Refining a minibinder against a Desulfobacterales protein

The target is the pyridoxamine 5'-phosphate oxidase N-terminal domain-containing protein from Desulfobacterales.

Target sequence: MFLISHQLKDFISQIKPAMVATADKTGRPNVSPKGSLRVLDEHHLLFADLRSPITTNNLKENPYLSMIGFDPATRTGWRIWGKAVEITDSGGLYDRLRDEYAAKGKVNYAIKVLVEKGMIF

Starting binder sequence: QGLSDEDLWEAFAGLAGAEEDVKSDPFFDAFYRLFKKIAERKAAGLPPMTEEELEAEAERIVAEIERERQ

The predicted pose of the binder on its target:
Amino acid sequence: MFLISHQLKDFISQIKPAMVATADKTGRPNVSPKGSLRVLDEHHLLFADLRSPITTNNLKENPYLSMIGFDPATRTGWRIWGKAVEITDSGGLYDRLRDEYAAKGKVNYAIKVLVEKGMIF
Amino acid sequence: QGLSDEDLWEAFAGLAGAEEDVKSDPFFDAFYRLFKKIAERKAAGLPPMTEEELEAEAERIVAEIERERQ
Repeated sequence: MFLISHQLKDFISQIKPAMVATADKTGRPNVSPKGSLRVLDEHHLLFADLRSPITTNNLKENPYLSMIGFDPATRTGWRIWGKAVEITDSGGLYDRLRDEYAAKGKVNYAIKVLVEKGMIF
Repeated sequence: QGLSDEDLWEAFAGLAGAEEDVKSDPFFDAFYRLFKKIAERKAAGLPPMTEEELEAEAERIVAEIERERQ
């Protein structure tokens, strides 16, 4: 099981925007920014779906995803590969995201991601 | 030489691992093109793209990639 190092956590937290790539069952890709991305624990990330129905619909039929953040000024970045293990519209994680983003719009889902591989550069 | 394509490619190749993994990675091309546009915009002194602008640009890039595969 992949462990999110402290350095990778710091890169994910500091280097924005995070871009999330998903695909449907036929492999058609979609890429969308996720400003809500955060590290949930040493194995998981969490993000909210506010305006990206394609991302969530893809993950419901194909849970695999990749994410990247890159800072062109420092030429540093991070990338992860993982899968959505929870897509929920209720419960504690959802409620926290809904409350945090209430001023920005409706949170449709909380999406919990198990990280399978990650790197920084 | 600032934001040369070679400098940007070298950084992104590190994110993909080996060269053959880059060629077989269906998401890498879209990520690379998107962050190249982000870097070019910053070098031109323009303000960062909003989330709406980033989403629109990502849609355009994916459509370009899909057309090139046809």

All structures and outcomes here are computed predictions, and none has been confirmed by experiment.

Once L15M+E52Y is introduced in the first round, the predicted interaction weakens, so the starting design remains the current lead. Binder L15, on helix 1, lies against target I68, G77, W78, R79 and F121, while binder E52, on helix 3, has no steady partner. The variant cannot be placed reliably. Flexible methionine may fill the leucine's site less well, but either swap could be responsible.

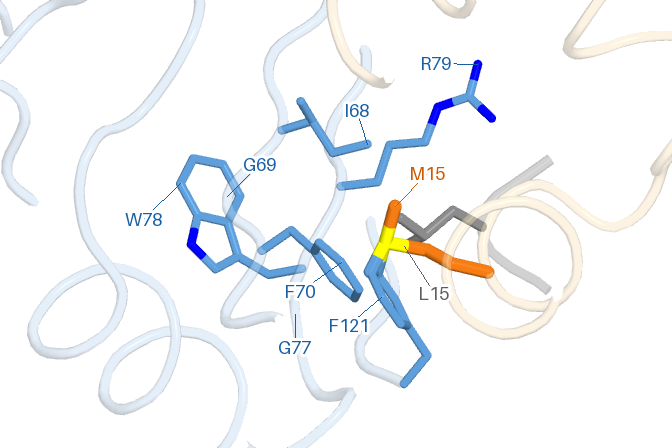
L15M near target I68, W78, R79 and F121, with the old side chain gray, the new one orange and target residues blue. The close-ups each come from a single predicted structure, whose polar contacts are dashed; a bond that most other predictions lack is treated as absent in the text.

The next round tests A11Q+E55L, which is predicted to bind more weakly than the current lead. Binder A11 rests on target F70 and F121, and binder E55 on target P33. The new contacts are uncertain, though glutamine may be too long for the space alanine occupies beside those rings.

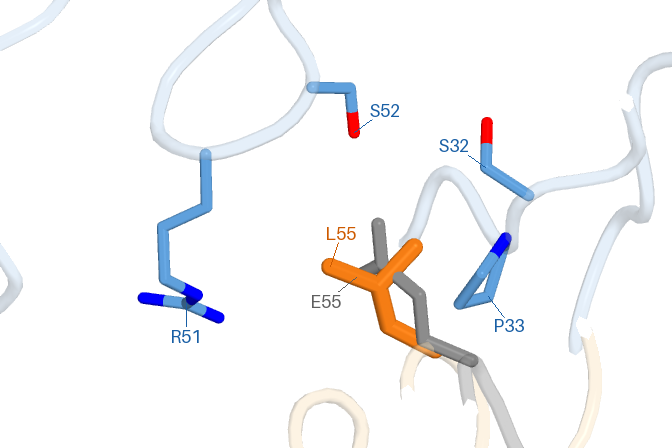
E55L with target S32, P33, R51 and S52.

Introducing F35Y+E52K leaves predicted affinity about unchanged, and the pair is not kept. On binder helix 2, F35 covers target M19, I68, G69 and F70. Tyrosine keeps M19 and F70 and trades the others for a hydrogen bond to the backbone of target P17, plausibly an even exchange. Binder K52, like the glutamate, finds no lasting contact.

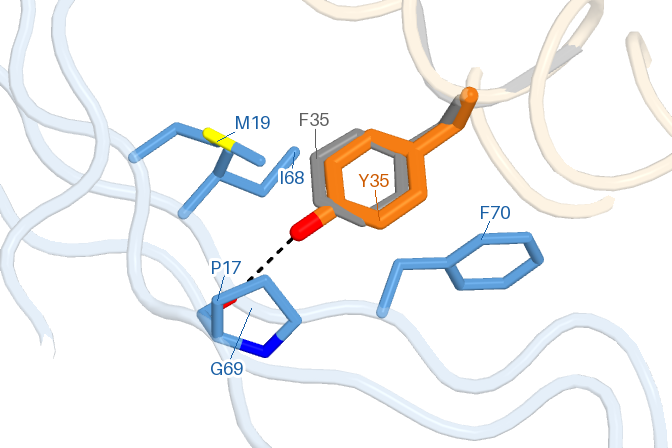
F35Y among target P17, M19, I68, G69 and F70.

With D7N+A11P in place, the modelled interaction weakens. No dependable pose emerges, but there are two likely costs. Asparagine lacks the charge that binder D7 uses in its salt bridge to target R75, and proline could distort helix 1 just where binder A11 meets target F70 and F121.

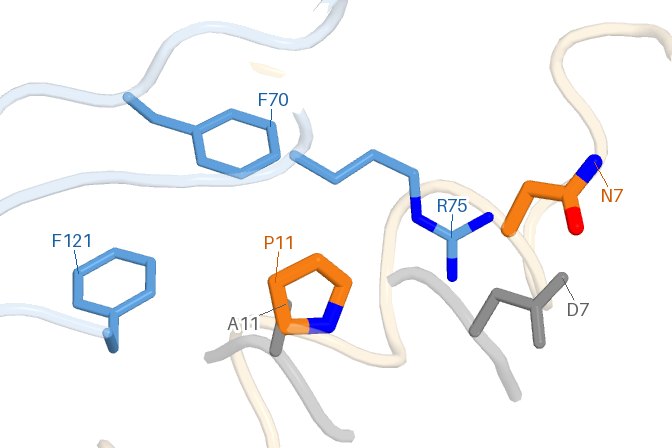
D7N+A11P with target F70, R75 and F121.

Next comes F35A+E51P, expected to bind far more weakly than the current lead. Alanine removes the binder ring that spans target M19, I68, G69 and F70. Proline replaces a helix 3 glutamate that hydrogen-bonds to the backbone of target G35. Both losses could matter, and the variant's position is too uncertain to say more.

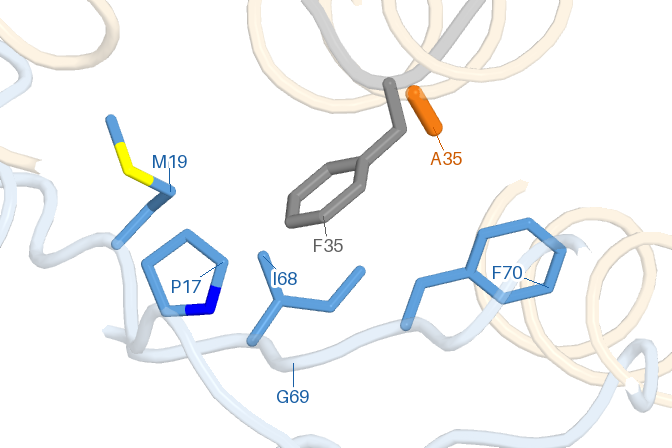
F35A laid onto the earlier design's pose, near target M19, I68 and F70.

The swaps L15Q+I38A sharply decrease predicted affinity, again without a trustworthy pose. Glutamine puts a polar amide where binder L15 meets a largely nonpolar patch including target I68 and F121, probably a poor match. Binder I38 has no steady target contact, so any cost of trimming it might come through the binder's own fold.

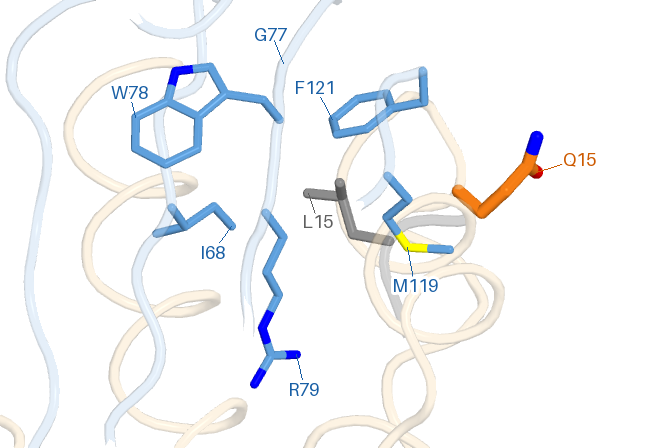
L15Q laid onto the earlier design's pose, near target I68, W78, R79 and F121.

Once L8F+F27H is introduced, the predicted interaction strengthens greatly, and this design becomes the current lead. Binder F8 keeps the leucine's contact with target F70 and also reaches R75. Binder H27 stays against target A21, T22 and P29, gives up A23 and S66, and adds a hydrogen bond to the T22 backbone. Histidine may suit this strand because it offers both a flat ring and polar nitrogens.

Helix 1 contacts shift as well. Binder F12 and A16 gain target F121, and the A16 backbone hydrogen-bonds to target R79, while binder A11 leaves target F70 and binder L15 leaves target I68 and W78. This round cannot divide the credit between the swaps.

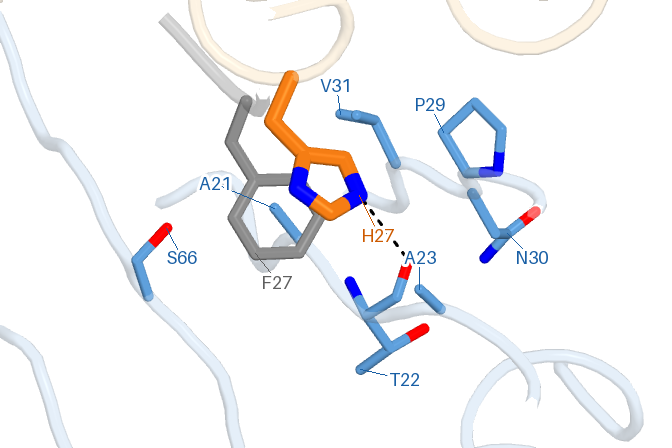
F27H with target A21, T22, A23, P29 and S66.

On this new background, F31M+E52P is predicted to bind far more weakly than the current lead. Binder F31 sits on target M19, A21, V31 and I68, and binder E52 now forms a salt bridge with target R51. The variant has no reliable placement. Losing the ring, losing the charge and putting proline in helix 3 are all plausible causes.

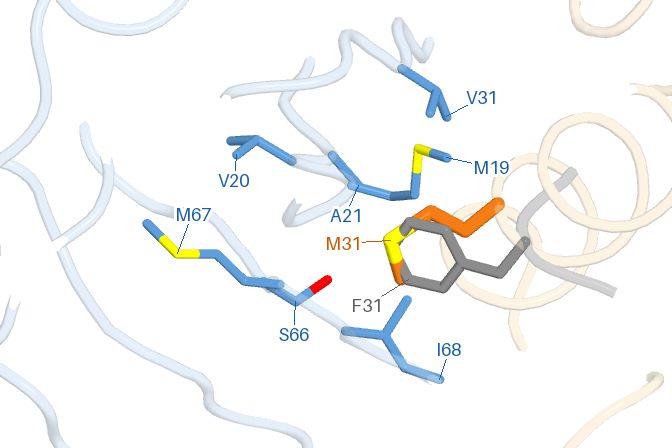
F31M among target M19, A21, V31 and I68.

Introducing A16G+L34H greatly decreases computed affinity. Binder A16 touches target F121 and hydrogen-bonds to R79, whereas glycine only grazes R79, perhaps because it loosens the helix. Binder H34 still meets target M19, though it is a more polar partner than leucine. A new salt bridge from binder E66 to target R28 does not make up the difference.

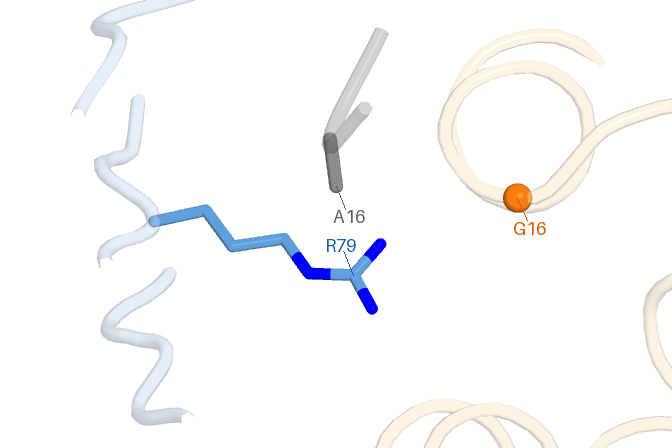
A16G beside target R79, with the old binder laid onto the new pose.

With A13S+G17P, the predicted interaction persists about unaltered, and the current lead stays. Neither new residue holds the target, and the old binder G17 only brushes target R79 and M119. Binder A16 loses target R79 and F121, but binder A11 picks up target F70 and R75, so the shifts along helix 1 may roughly cancel.

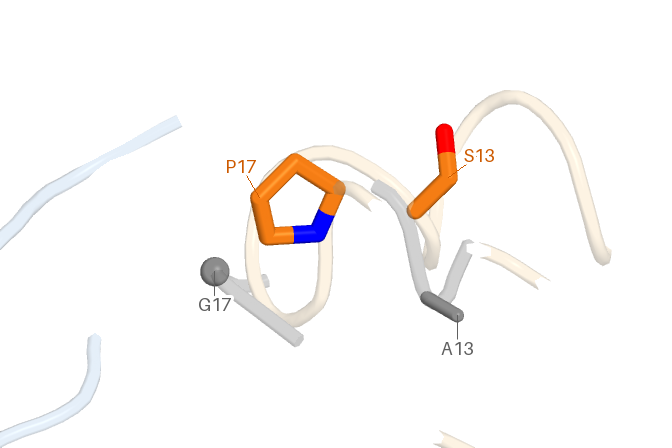
A13S+G17P, with the old binder laid onto the new pose and no target residue near enough to draw.

The following round tests V22P+E59Q, which is predicted to bind more strongly than the current lead and takes its place. Neither binder position has a steady target contact before or after, so contacts do not explain the gain. Proline might stiffen the loop leading into helix 2, but its effect cannot be separated from that of the glutamine on helix 3.

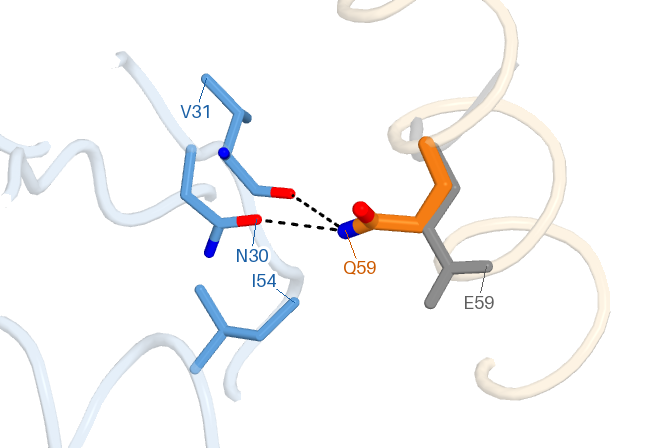
E59Q with target N30, V31 and I54.

Adding G17P+F31A decreases predicted affinity. Of the target residues under binder F31, alanine keeps M19 and loses A21, V31 and I68. Binder P17 finds target W81. Since G17P was tolerated in an earlier pair, the emptied hydrophobic site is the likelier cause.

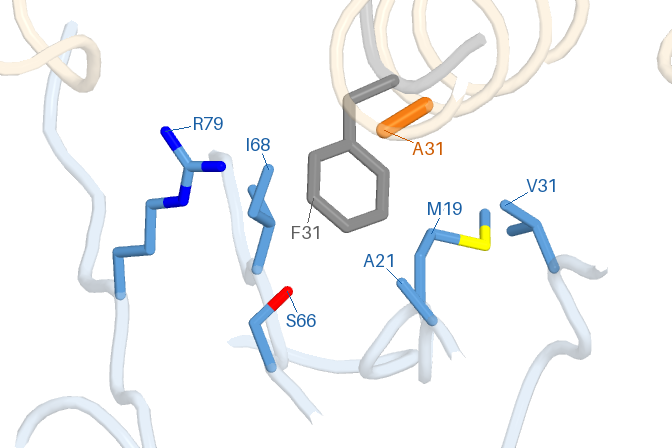
F31A among target M19, A21, V31 and I68.

Once E19D+H27F is introduced, the modelled interaction weakens greatly. Binder E19 forms a salt bridge with target K117 that the shorter aspartate does not keep. Binder F27 still lies on target A21, T22 and P29 and adds A23, but its ring cannot hydrogen-bond to the T22 backbone. Binder L3 and D5 also lose their polar links to target R75. Any of these losses could contribute.

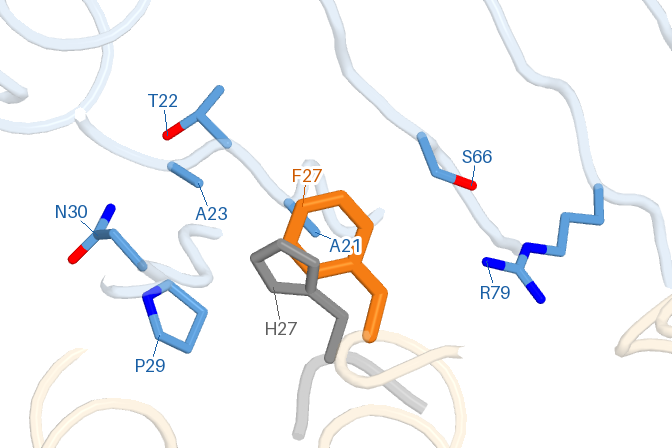
H27F with target A21, T22, A23 and P29.

Next is S4Q+F8Q, expected to bind about as strongly as the current lead, and not carried forward. Binder S4 only skims target R75, binder F8 leans on target F70 and R75, and neither glutamine keeps a steady contact. Binder L15 gains target R75 and F121, and binder I38 gains target P17, which may compensate. The ring at binder position 8 appears dispensable here.

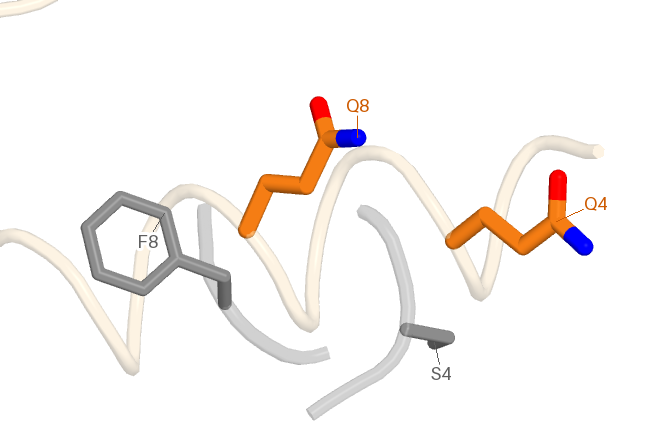
S4Q+F8Q, with the old binder laid onto the new pose and no target residue within drawing range.

Introducing F28Q+F31M sharply lowers predicted affinity. Binder F28 lies against target R79, which glutamine scarcely reaches. Binder M31 touches the same target residues as the phenylalanine, namely M19, A21, V31 and I68. The cost may come from losing an aromatic partner for the arginine, or from a flexible chain filling the hydrophobic site less snugly than a ring.

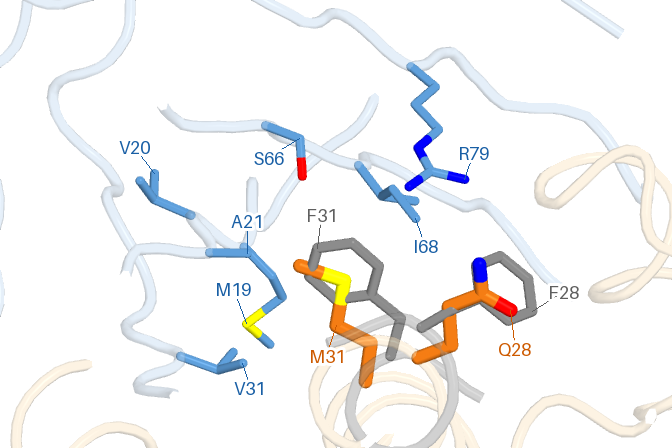
F28Q+F31M with target M19, A21, V31, I68 and R79.

With P26L+E51L in place, the predicted interaction becomes far weaker. Binder P26 rests on target P29, while binder E51 meets target P33 and hydrogen-bonds to the G35 backbone. The new pose is uncertain. A leucine side chain cannot form hydrogen bonds, and removing the proline may also unsettle the start of helix 2.

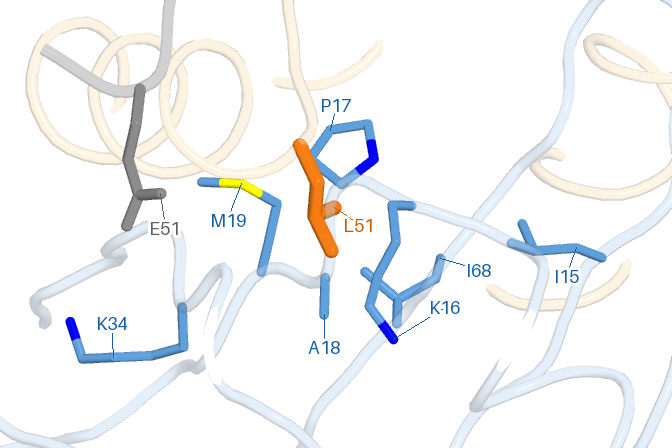
E51L laid onto the earlier design's pose, near target K16, P17, M19 and K34.

Another round tests F31L+E52L, computed to bind far more weakly than the current lead. There is no dependable pose to inspect. Leucine is hydrophobic but may not cover target M19, A21, V31 and I68 as binder F31 does, and at binder position 52 it cannot keep the salt bridge to target R51.

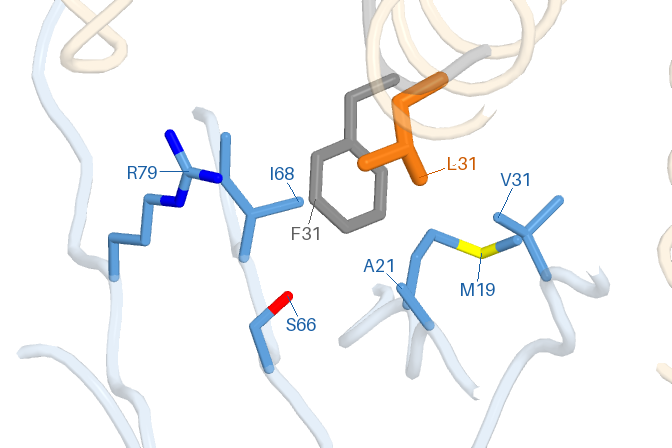
F31L among target M19, A21, V31 and I68.

The swaps H27Y+E52Y greatly decrease predicted affinity. Binder Y27 keeps target A21 and T22 but leaves P29 for L65 and S66, hydrogen-bonding to the backbone of target Y64 instead of T22. Binder Y52 loses the salt bridge to target R51. Binder P26 also comes off target P29, which suggests that the longer ring displaces helix 2, though the lost charge could matter too.

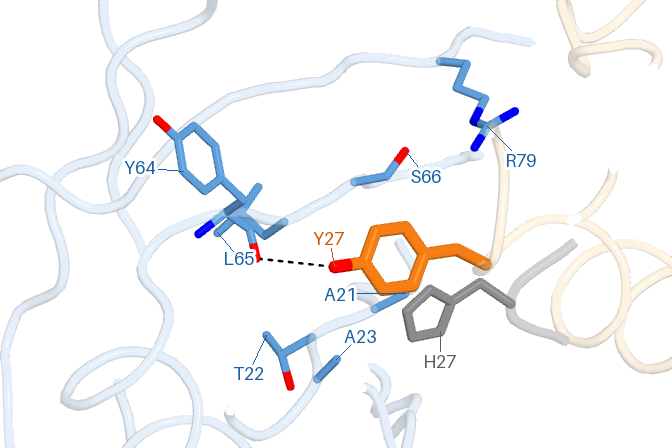
H27Y with target A21, T22, Y64, L65 and S66.

Once F8L+H27F is introduced, the predicted interaction weakens greatly. These swaps restore the starting residues at both positions. Binder L8 keeps target F70 but loses R75, and binder F27 spreads onto target A23, L65 and S66 while losing the hydrogen bond to T22. Both pairs containing H27F fare much worse, whereas the pair containing F8Q is tolerated, which points to the histidine as the more important residue without isolating it.

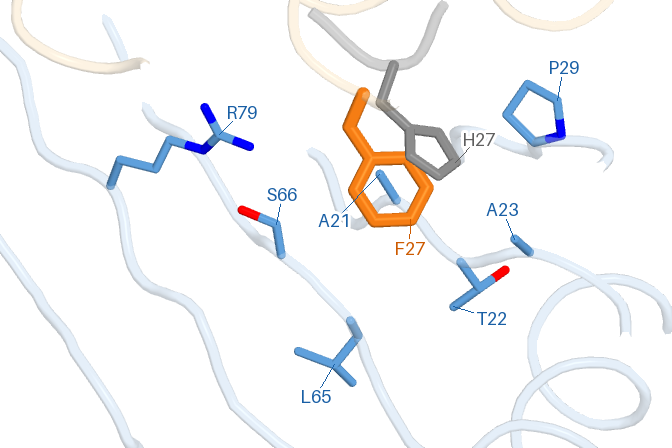
H27F with target A21, T22, A23, P29, L65 and S66.

The best design overall carries L8F+V22P+F27H+E59Q. It is predicted to bind far more strongly than the starting binder, with a confidently modelled interface.

Final binder sequence: QGLSDEDFWEAFAGLAGAEEDPKSDPHFDAFYRLFKKIAERKAAGLPPMTEEELEAEAQRIVAEIERERQ

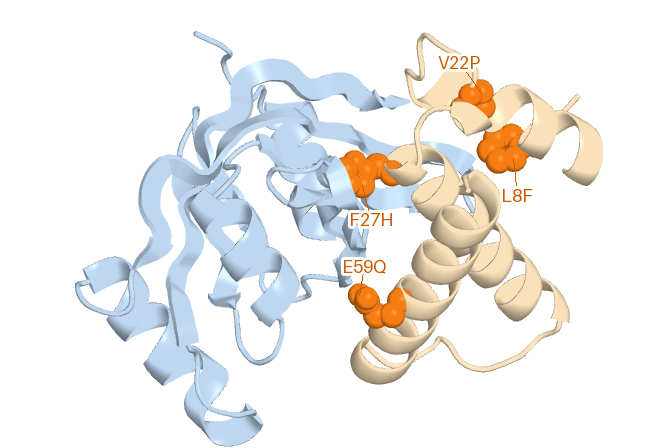
The final complex, with the target pale blue, the binder pale orange and side chains that differ from the start as orange spheres.

The predictions favor a binder that lays the rings of helix 2 across the target's strands. Binder position 31 does best as phenylalanine over target M19, A21, V31 and I68, and binder position 35 as phenylalanine or tyrosine against target M19 and F70. At binder position 27 they favor histidine, a compact ring that can also hydrogen-bond to the target's T22 backbone. Binder F28 beside target R79 and binder L34 on target M19 also seem worth keeping.

Around that core, the favored design keeps binder A16 against target R79 and F121, and glutamates at binder positions 19, 51 and 52 for target K117, the G35 backbone and R51, respectively. Binder position 8 seems more forgiving, and binder P22 and Q59 help as a pair without steady target contacts. Because every swap came with a partner, these preferences for single positions are inferences. On that evidence, the predictions argue against shrinking binder F31 or F35, placing phenylalanine or tyrosine at position 27, putting glycine at 16, or introducing proline at helical positions 11, 51 or 52.